# Shaping a nanobody against ribosomal protein uS15

The target is the bacterial small ribosomal subunit protein uS15: MALAKEIVESVTKEHQRGEKDTGSTEVQVALLTKKIEYLTEHLGRNKKDFGARRGLLKMVGQRRRLLRYLNNNDHAGYVGLVKKLGLKR

The starting nanobody, numbered sequentially along its chain, is: QVQLVETGGGLVQAGGSLRLSCATSGFTSSINTMGWYRQAPGKERELVASIFSGGSTNYADSVKGRFTISRDNAKNTISLEMNSLKPDDTAVYYCNIFEVGPTIEDNWGQGTQVTVSS

The predicted pose of the binder on its target:
């Protein structure tokens, strides 16, 4: 699923922290979270869309791996991002 | 474990109103879609209304303008206000939560009967 260009630019600007490696990770997590929200709404209305269901699980896995990386390399950034995005875990 | 408990079903005359309520607990993702489905005898279960955690709503064409879904995140409840009820609305109504955590979880209540007499 592709996000609209305006959404990608807005999320990128909101979550940029400069040019450190962890800044790029925070942006990727934020973008994945928006995609996950979109697919969750879609699948709640279209539970038999198994292609979207598989894609959703893939993105959740990708986000979890990036959050693990962030936690290991910038724990304070991890805590801030999890709070900002309303994530659990 | 996710628990969903419906209340508010009953017998009502055509043209009347009912409000269904669903107490929810045990779900862990802030990203979810909650909703009401119904199943009449001999028919497939159908979506009545849904509300995404971001606030957007969706309604079956047959209930638009008559039913309103809402959620109260502080009380962990979702509600379905049903006005201008018709005999065709007679069904068992099920509360549902679809959430995505480590896996996709789709949880259902046990249902509450709504009967609309003519």
């Amino acid at each position: 699923m592709a996000l609209a260009k305006e959404i990608v630019e807005s999320v990128t600007k909101e979550h940029q922290r400069g040019e450190k490696d962890t800044g790029s990770t925070e942006v990727q997590v934020a973008l994945l979270t928006k995609k996950i929200e979109y697919l969750t709404e879609h699948l709640g209305r279209n539970k038999k869309d198994f292609g979207a269901r598989r894609g959703l699980l893939k993105m959740v896995g990708q986000r979890r791996r990036l959050l693990r990386y962030l936690n290991n390399n910038d724990h304070a950034g991890y805590v801030g991002l999890v709070k900002k995005l309303g994530l659990k875990r | 474990q996710v628990q969903l408990v419906e209340t508010g079903g009953g017998l009502v005359q055509a043209g009347g109103s009912l409000r269904l309520s669903c107490a929810t607990s045990g779900f862990t993702s802030s990203i979810n879609t909650m909703g009401w489905y119904r199943q009449a005898p001999g028919k497939e279960r159908e979506l009545v209304a849904s509300i995404f955690s971001g606030g957007s709503t969706n309604y079956a064409d047959s209930v638009k303008g008559r039913f309103t879904i809402s959620r109260d995140n502080a009380k962990n409840t979702i509600s379905l206000e049903m006005n201008s009820l018709k005999p065709d609305d007679t069904a068992v109504y099920y509360c549902n939560i679809f959430e995505v955590g480590p896996t996709i979880e789709d949880n259902w209540g046990q249902g509450t009967q709504v009967t609309v007499s003519s």

All structures and changes in binding described here are computed predictions, not measurements.

## Round 1

The nanobody takes two swaps in CDR3, asparagine 96 to aspartate and threonine 103 to glutamate. Asn96 hydrogen-bonds to target Lys47, and Thr103 grazes target Leu57.

The variant is predicted to bind more weakly, so the starting design remains the running best. No reliable pose emerges. An acid near a lysine looks attractive, but that pairing is not enough to carry these swaps.

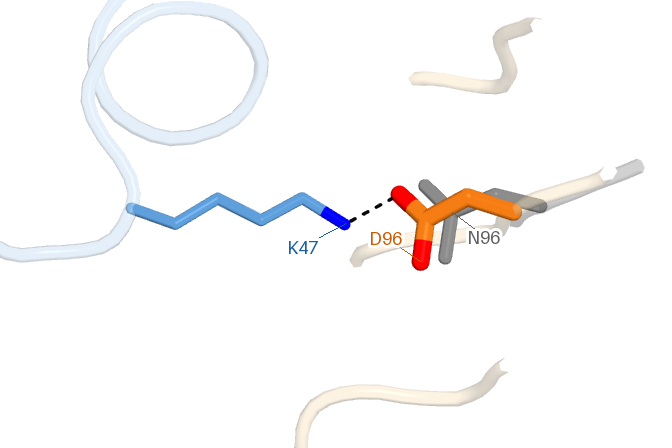
Asparagine 96 to aspartate beside target Lys47, with the old side chain gray, the new one orange and target residues blue. Only one of the repeated predictions is pictured each time, with dashes for its possible hydrogen bonds; the text counts only contacts that most of the models share.

## Round 2

This round changes phenylalanine 52 to histidine, valine 100 to isoleucine and proline 102 to serine. In CDR2, Phe52 lies against target Glu37, Thr40 and Glu41. In CDR3, Val100 meets target Leu56 and Val60, while Pro102 skims target Leu57 and Arg64.

Weaker binding is predicted, and the swaps are dropped. The pose is uncertain, though histidine may cover the target helix less well than phenylalanine.

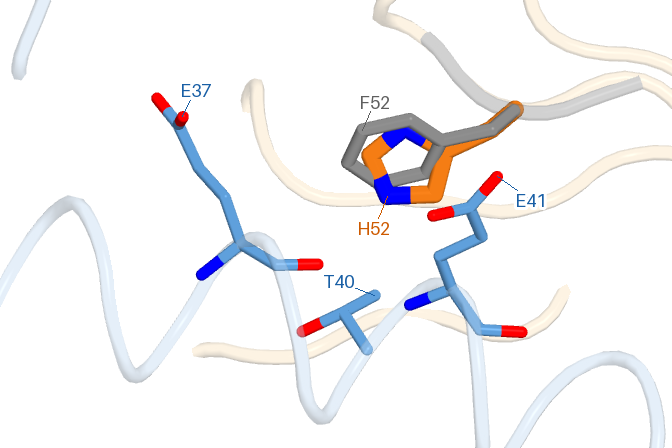
Phenylalanine 52 to histidine, overlaid on the earlier pose, with target Glu37, Thr40 and Glu41.

## Round 3

Within CDR3, asparagine 96 goes to glycine, glycine 101 to asparagine and aspartate 106 to leucine. Asn96 hydrogen-bonds to target Lys47, Asp106 forms a salt bridge with it, and Gly101 brushes target Val60.

The design is predicted to bind more weakly and is set aside. It has no dependable pose, but removing these polar partners of the lysine is a plausible cost.

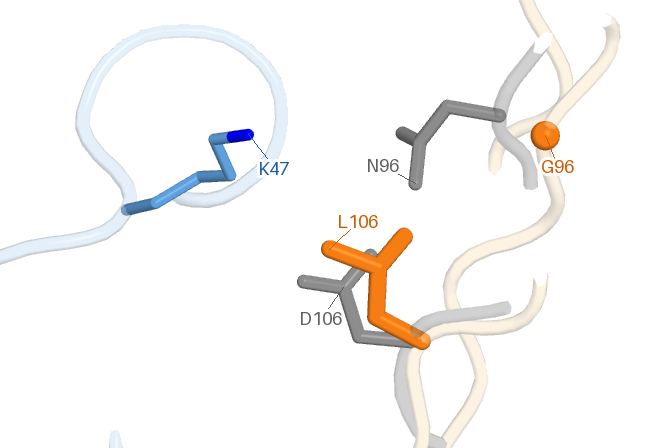
Aspartate 106 to leucine and asparagine 96 to glycine around target Lys47.

## Round 4

The swaps are isoleucine 31 to leucine in CDR1 and phenylalanine 98 to arginine in CDR3. Ile31 rests on target Ile36, Glu37 and Thr40, and Phe98 on target Thr40, Leu43 and Gly44.

Predicted binding is weaker, so neither is kept. The complex is poorly defined, but arginine would bring charge to a largely nonpolar patch near basic target residues.

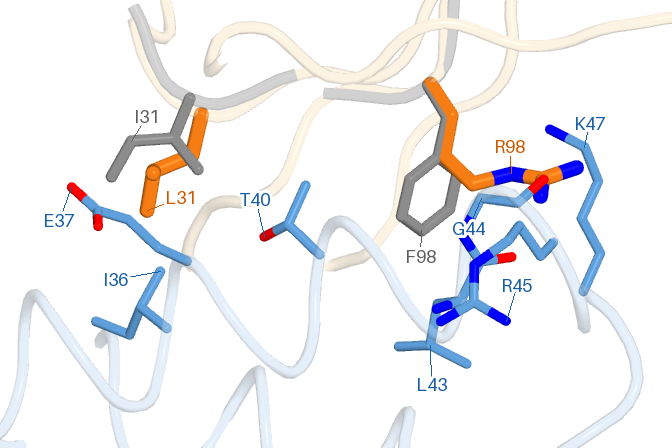
Isoleucine 31 to leucine and phenylalanine 98 to arginine, overlaid on the earlier pose, near target Ile36, Thr40 and Leu43.

## Round 5

Here phenylalanine 27 changes to tyrosine, asparagine 58 to tryptophan and proline 102 to isoleucine. Phe27 in CDR1 has no lasting contact, Asn58 in CDR2 leans on target Arg45, and Pro102 only skims target Leu57 and Arg64.

This variant is predicted to bind more tightly and becomes the running best. Tyr27 still makes no steady contact, and Trp58 stays against Arg45. Ile102 now lies along target Arg64 and Arg89, and the nanobody's Val100 reaches target Ile36. Isoleucine may suit the nonpolar stems of those arginines, although its contribution is not isolated.

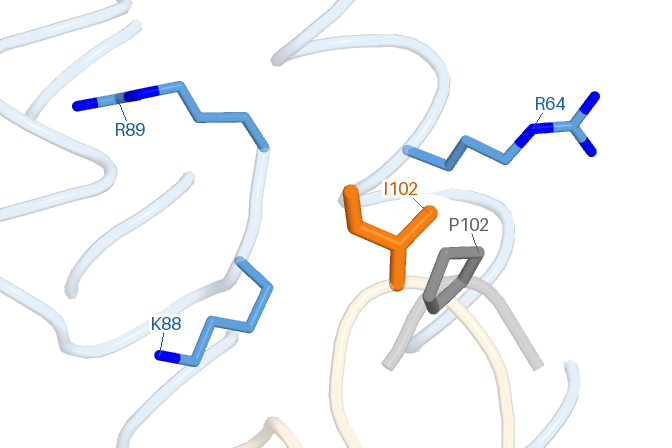
Proline 102 to isoleucine, with the old binder overlaid on the new pose, near target Arg64, Lys88 and Arg89.

## Round 6

Asparagine 32 goes to proline, phenylalanine 52 to tryptophan and serine 56 to glycine. Asn32 in CDR1 grazes target Thr40, Phe52 covers target Glu37, Thr40 and Glu41, and Ser56 in CDR2 hydrogen-bonds to that Glu41.

The result is predicted to bind far more weakly and is discarded. No pose is trustworthy. Glycine removes the bonding hydroxyl, and the larger ring or the proline may also fit poorly.

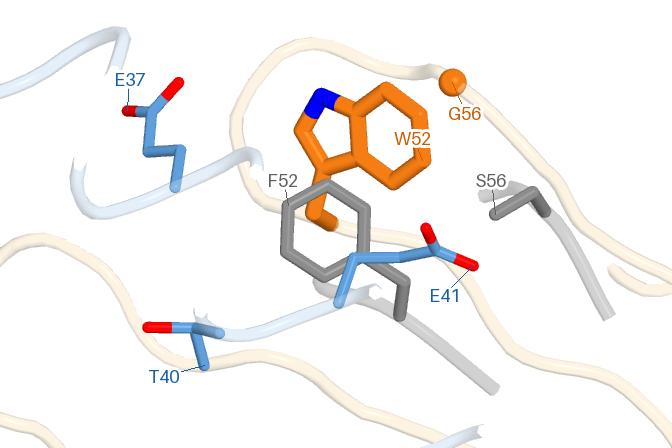
Phenylalanine 52 to tryptophan and serine 56 to glycine beside target Glu37, Thr40 and Glu41.

## Round 7

This round takes threonine 28 to glutamate, asparagine 96 to tryptophan and threonine 103 to lysine. Thr28 in CDR1 lightly touches target Gly86 and Lys88, and Thr103 brushes target Val60. Asn96 hydrogen-bonds to target Lys47.

Much weaker binding is predicted, and the running best stands. The uncertain pose leaves the cause open, though every replacement of Asn96 so far has come in a weaker design.

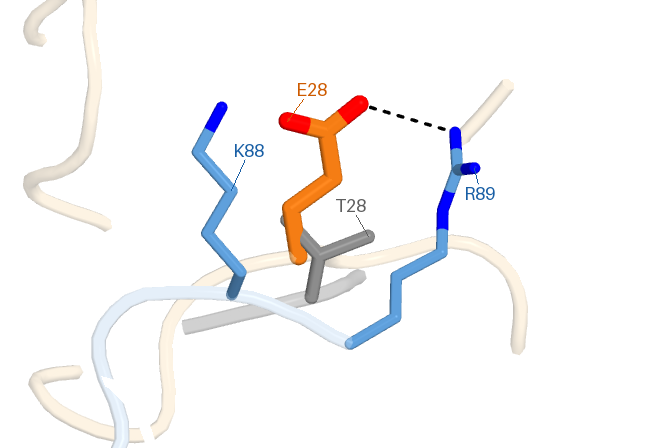
Threonine 28 to glutamate near target Lys88 and Arg89.

## Round 8

Two CDR1 neighbors change, serine 29 to leucine and serine 30 to threonine. Ser29 only grazes target Gly86 and Lys88. Ser30 sits against Gly86 and hydrogen-bonds to the target backbone there and at Leu85.

The pair is predicted to bind far more tightly and joins the running best. Leu29 lies against target Leu87, Lys88 and Arg89, while Thr30 keeps the backbone-to-backbone bond with Gly86. Elsewhere in the nanobody, Tyr27 gains a backbone hydrogen bond to Arg89, Glu99 a salt bridge to it, and Ile102 a backbone-to-backbone bond with Leu87. The two swaps seem to help CDR1 and CDR3 clasp the target's C-terminal tail.

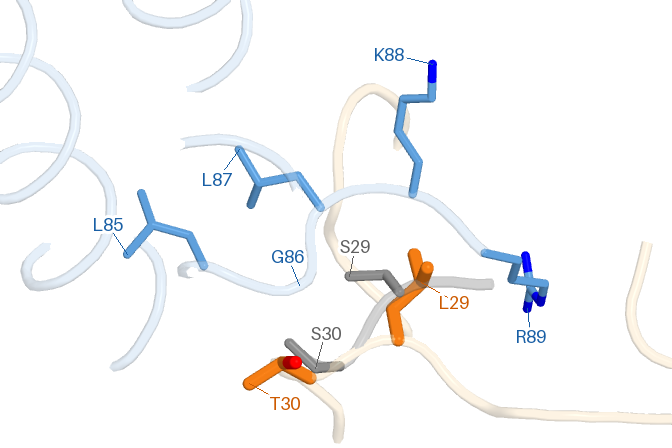
Serine 29 to leucine and serine 30 to threonine along target Leu85 to Arg89.

## Round 9

Tyrosine 27 returns to phenylalanine, tryptophan 58 returns to asparagine, and aspartate 106 goes to glutamate. Tyr27 has a backbone hydrogen bond to target Arg89, Trp58 rests on target Arg45, and Asp106 now has no steady contact.

Tighter binding is predicted, and all three are carried forward. Phe27 keeps the bond and also lies against Arg89. Asn58 stays on Arg45 and adds a hydrogen bond to the backbone of target Gly44. Glu106 makes no lasting contact, while the nanobody's Ile102 reaches target Val82. These added contacts may explain the gain, and the reversals suggest that Ile102 was the useful part of round 5.

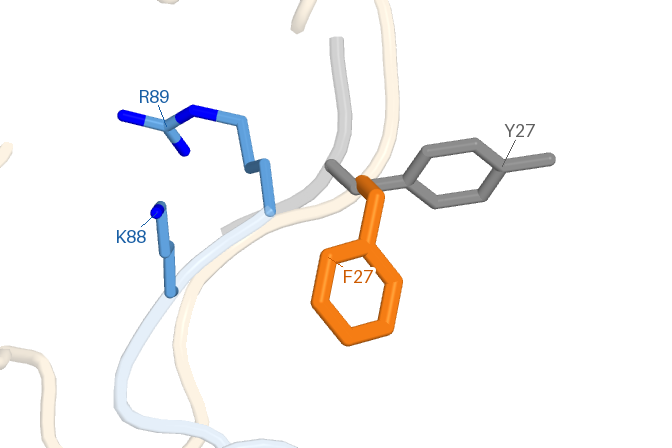
Tyrosine 27 to phenylalanine beside target Lys88 and Arg89.

## Round 10

The swaps are leucine 29 to phenylalanine, glycine 101 to tryptophan and isoleucine 102 to aspartate. Leu29 lies along the target's tail, and Gly101 has a backbone hydrogen bond to target Arg63. Ile102 nestles among target Arg64, Val82, Leu87 and Lys88.

The variant is predicted to bind far more weakly and is dropped. The pose shifts: Trp101 reaches target Leu67 and Leu87, and Asp102 forms a salt bridge with Arg64, but Phe29 loses steady contact. The nanobody's Thr30, Asn58 and Glu99 also lose their polar links. The new contacts apparently cannot repay a loosened hold on the tail.

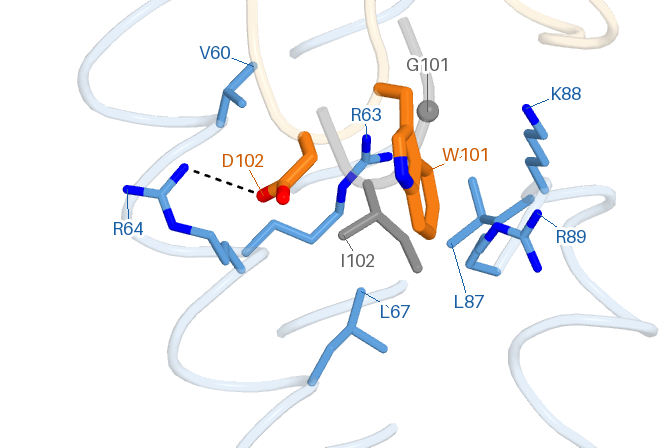
Isoleucine 102 to aspartate and glycine 101 to tryptophan among target Arg63, Arg64, Leu67 and Leu87.

## Round 11

Leucine 29 changes to isoleucine, glycine 101 to arginine and isoleucine 104 to phenylalanine. Leu29 contacts the target's tail, Gly101 bonds to target Arg63, and Ile104 in CDR3 rests on target Leu56 and Val60.

Predicted binding is far weaker, so the running best holds. No reliable pose appears. Added bulk could crowd CDR3, and Arg101 might be repelled by the target's arginines.

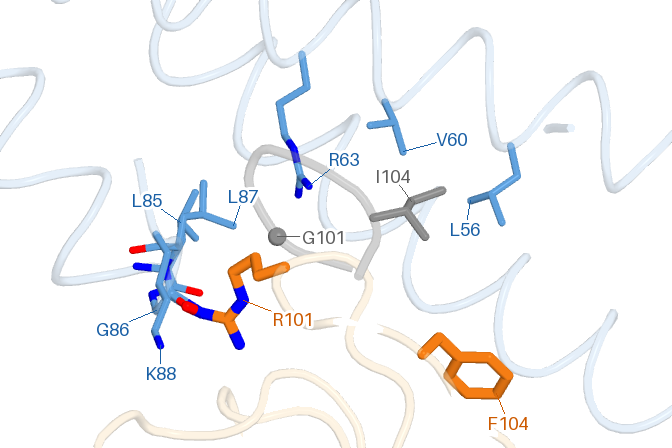
Glycine 101 to arginine and isoleucine 104 to phenylalanine near target Leu56, Val60 and Arg63.

## Round 12

Serine 50 goes to alanine, phenylalanine 52 to tryptophan and glutamate 105 to methionine. Ser50 in CDR2 skims target Gly44, and Phe52 covers target Glu37, Thr40 and Glu41. Glu105 in CDR3 forms a salt bridge with target Arg89.

This design is predicted to bind much more weakly and is not kept. Its pose is unresolved, but methionine cannot make that salt bridge, and tryptophan again may be too large.

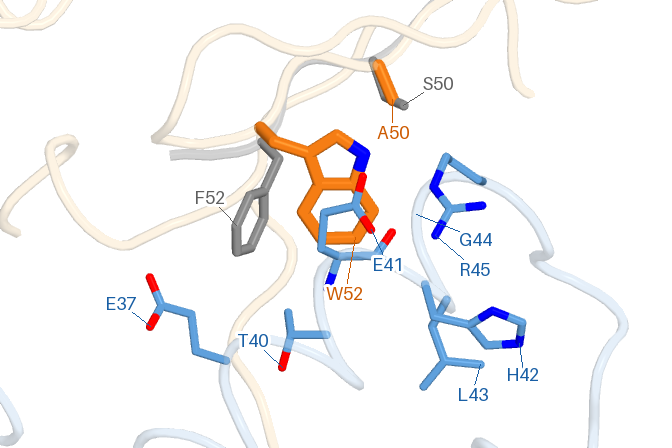
Phenylalanine 52 to tryptophan and serine 50 to alanine, overlaid on the earlier pose, along target Glu37 and Thr40 to Arg45.

## Round 13

This round takes leucine 29 to histidine, serine 50 to leucine and threonine 103 to aspartate. Leu29 lies against target Leu87, Lys88 and Arg89. Ser50 and Thr103 only graze target Gly44 and Arg64, respectively.

Far weaker binding is predicted, and the swaps are discarded. Leu50 settles on Gly44 and Asp103 forms a salt bridge with Arg64, but His29 merely brushes target Gly86. The nanobody's Phe27 and Thr30 lose their bonds to the tail, and its Ile31 leaves target Thr40. Loss of the CDR1 grip probably outweighs the gains.

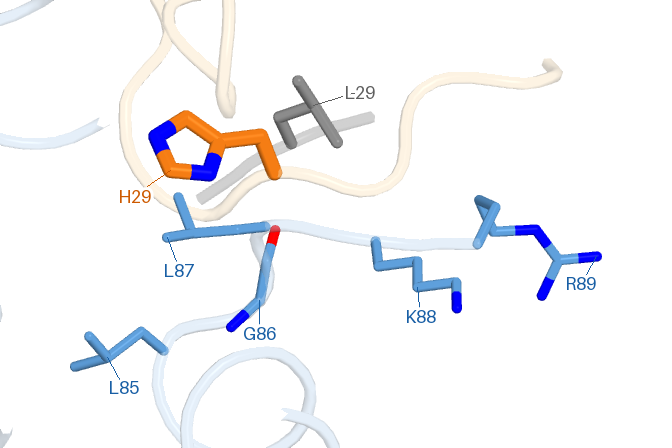
Leucine 29 to histidine beside target Leu85 to Arg89.

## Round 14

Three side chains shrink: leucine 29 to glycine, threonine 30 to glycine and isoleucine 104 to valine. Leu29 and Thr30 hold the target's tail, and Ile104 meets target Leu56 and Val60.

The variant is predicted to bind far more weakly and is set aside. Val104 finds target Leu57 and Val60, but Gly29 has no steady contact and Gly30 only grazes target Gly86. Despite some new contacts elsewhere, the nanobody's Phe27 and Glu99 lose their links to target Arg89. Adjacent glycines likely cost CDR1 both nonpolar surface and stiffness.

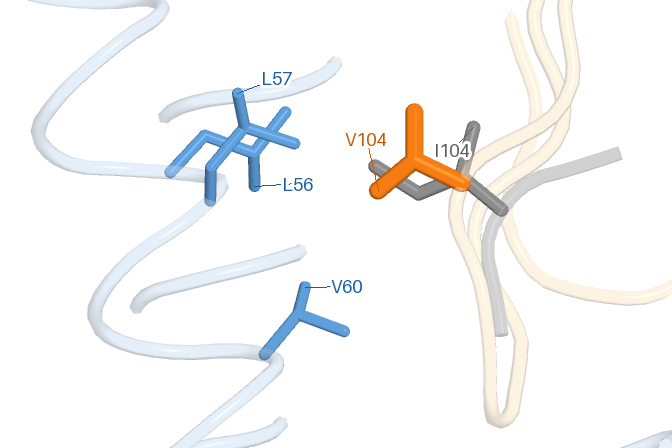
Isoleucine 104 to valine near target Leu56, Leu57 and Val60.

## Round 15

In CDR1, phenylalanine 27 goes to tyrosine, leucine 29 to valine and threonine 30 to valine. Phe27 engages target Arg89, Leu29 spans target Leu87 to Arg89, and Thr30 bonds backbone to backbone with target Gly86.

The design is predicted to bind about as tightly, and the running best is unchanged. Tyr27 only brushes Arg89, but Val29 still meets Leu87 and Lys88, and Val30 keeps the Gly86 bond. This suggests that a smaller aliphatic residue can serve at 29 and that the hydroxyl at 30 is dispensable.

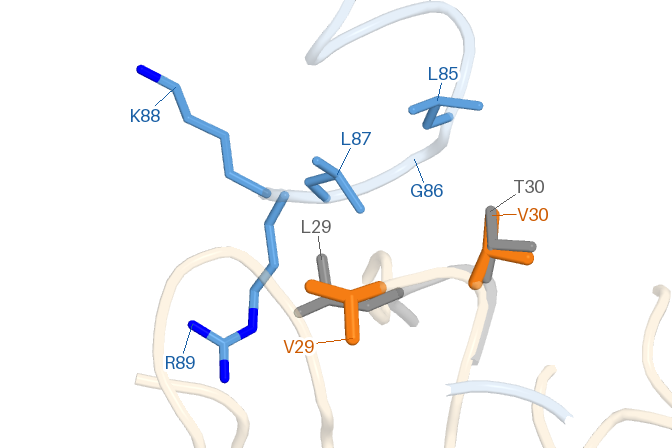
Leucine 29 to valine and threonine 30 to valine along target Leu85 to Arg89.

## Round 16

Serine 56 changes to leucine, phenylalanine 98 to aspartate and glycine 101 to aspartate. Ser56 hydrogen-bonds to target Glu41, Phe98 now rests on target Thr40 and Leu56, and Gly101 bonds to target Arg63.

Much weaker binding is predicted, so none is kept. The pose is uncertain, but this round and round 4 together hint that position 98 suits neither charge.

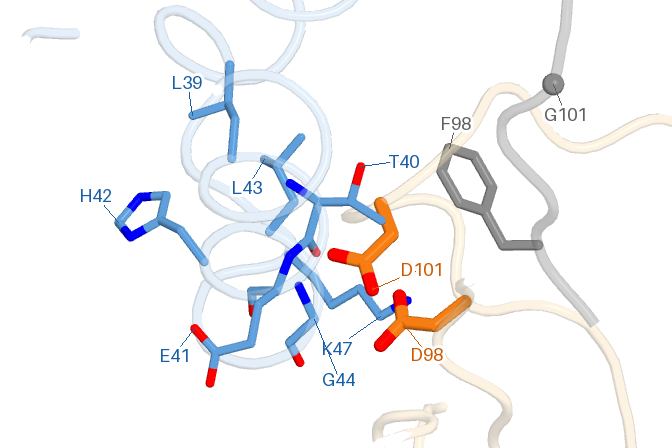
Phenylalanine 98 to aspartate and glycine 101 to aspartate, overlaid on the earlier pose, near target Thr40, Leu43 and Gly44.

## Round 17

The swaps are threonine 30 to glutamine, serine 50 to valine and serine 56 to threonine. Thr30 bonds to target Gly86, Ser50 skims target Gly44, and Ser56 bonds to target Glu41.

The variant is predicted to bind far more weakly and is dropped. Gln30 bonds instead to the backbone of target Lys88, while Val50 and Thr56 make no steady contact. The nanobody framework gains contacts, including a salt bridge from its Glu44 to target Lys48, but CDR1 loses links to target Glu37, Leu87 and Arg89. The framework gains seem a poor exchange.

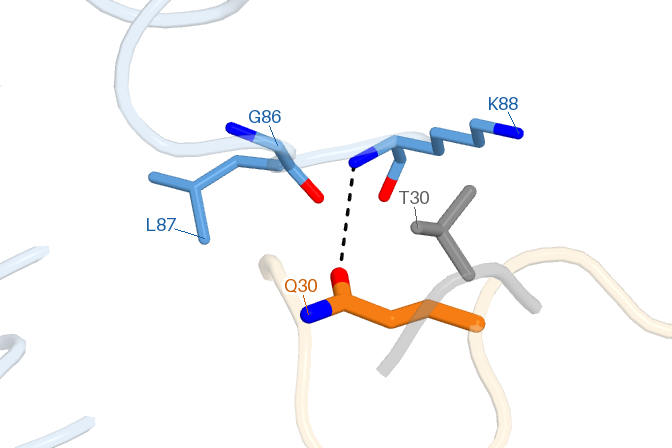
Threonine 30 to glutamine, with the old binder overlaid on the new pose, beside target Gly86, Leu87 and Lys88.

## Round 18

Leucine 29 goes to glutamate, phenylalanine 52 to tyrosine and valine 100 to isoleucine. Leu29 lies along the target's tail, Phe52 covers target Glu37, Thr40 and Glu41, and Val100 meets target Ile36 and Thr40.

Predicted binding is far weaker, and the running best stays. No dependable pose emerges. Although the tail is basic, glutamate may be a poor substitute for nonpolar contact with target Leu87.

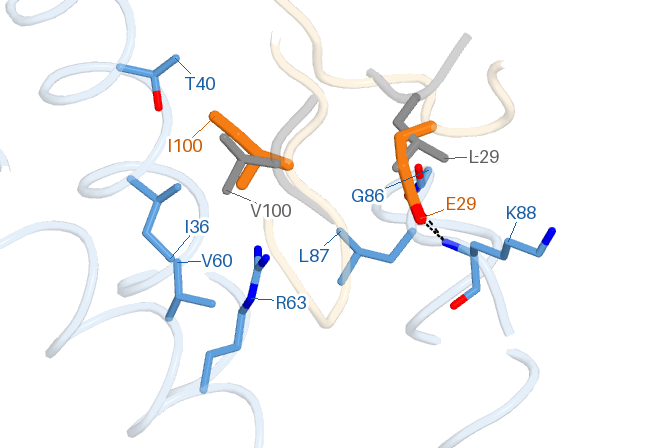
Valine 100 to isoleucine and leucine 29 to glutamate near target Ile36, Thr40, Leu87 and Lys88.

## Round 19

Asparagine 58 changes to tyrosine and glycine 101 to proline. Asn58 touches target Arg45 and bonds to the backbone of target Gly44, while the Gly101 backbone bonds to target Arg63.

The pair is predicted to bind far more weakly and is discarded. The pose is unreliable. Since position 58 earlier accommodated tryptophan, proline is the likelier cause, as it would restrict the CDR3 backbone.

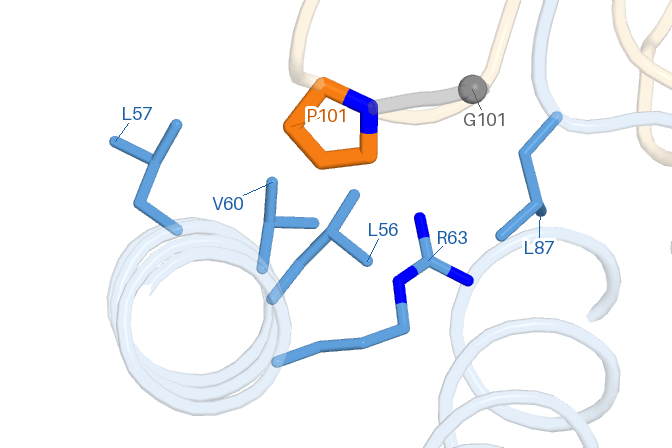
Glycine 101 to proline, overlaid on the earlier pose, near target Val60, Arg63 and Leu87.

## What this target wants from a binder

The overall best is the round 9 design: QVQLVETGGGLVQAGGSLRLSCATSGFTLTINTMGWYRQAPGKERELVASIFSGGSTNYADSVKGRFTISRDNAKNTISLEMNSLKPDDTAVYYCNIFEVGITIEENWGQGTQVTVSS

It differs from the start by Leu29, Thr30, Ile102 and Glu106, and is predicted to bind far more tightly, with a confidently modelled interface.

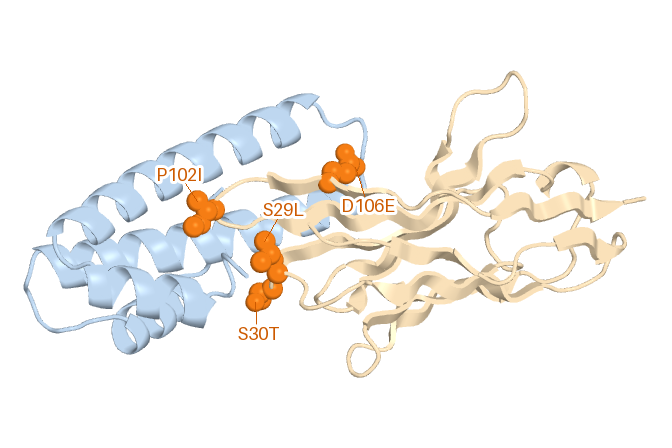
The whole final complex, with the target pale blue, the binder pale orange and the side chains that differ from the start as orange spheres.

Above all, the predictions favor clasping the target's tail, Gly86 to Arg89. On the nanobody, that calls for an aliphatic residue at 29 (leucine, or valine), a compact threonine or valine at 30, and isoleucine at 102. Phe27 lies against target Arg89, and Glu99 and Glu105 answer its charge.

Against the target's helices, the predictions favor keeping the nanobody's nonpolar Ile31, Phe52, Phe98, Val100 and Ile104, which cover the surface around target Ile36, Thr40, Leu56 and Val60. Small residues supply hydrogen bonds: Ser56 to target Glu41, Asn58 to target Gly44, and the Gly101 backbone to target Arg63.

The predictions disfavor designs with a ring, an acid or glycine at 29, charge at 98, or a replacement for Phe52, Ser56, Asn96 or Gly101. Those swaps always came with others, so individual blame is uncertain. In the modelled complexes, a new salt bridge never makes up for a loosened grip on the tail.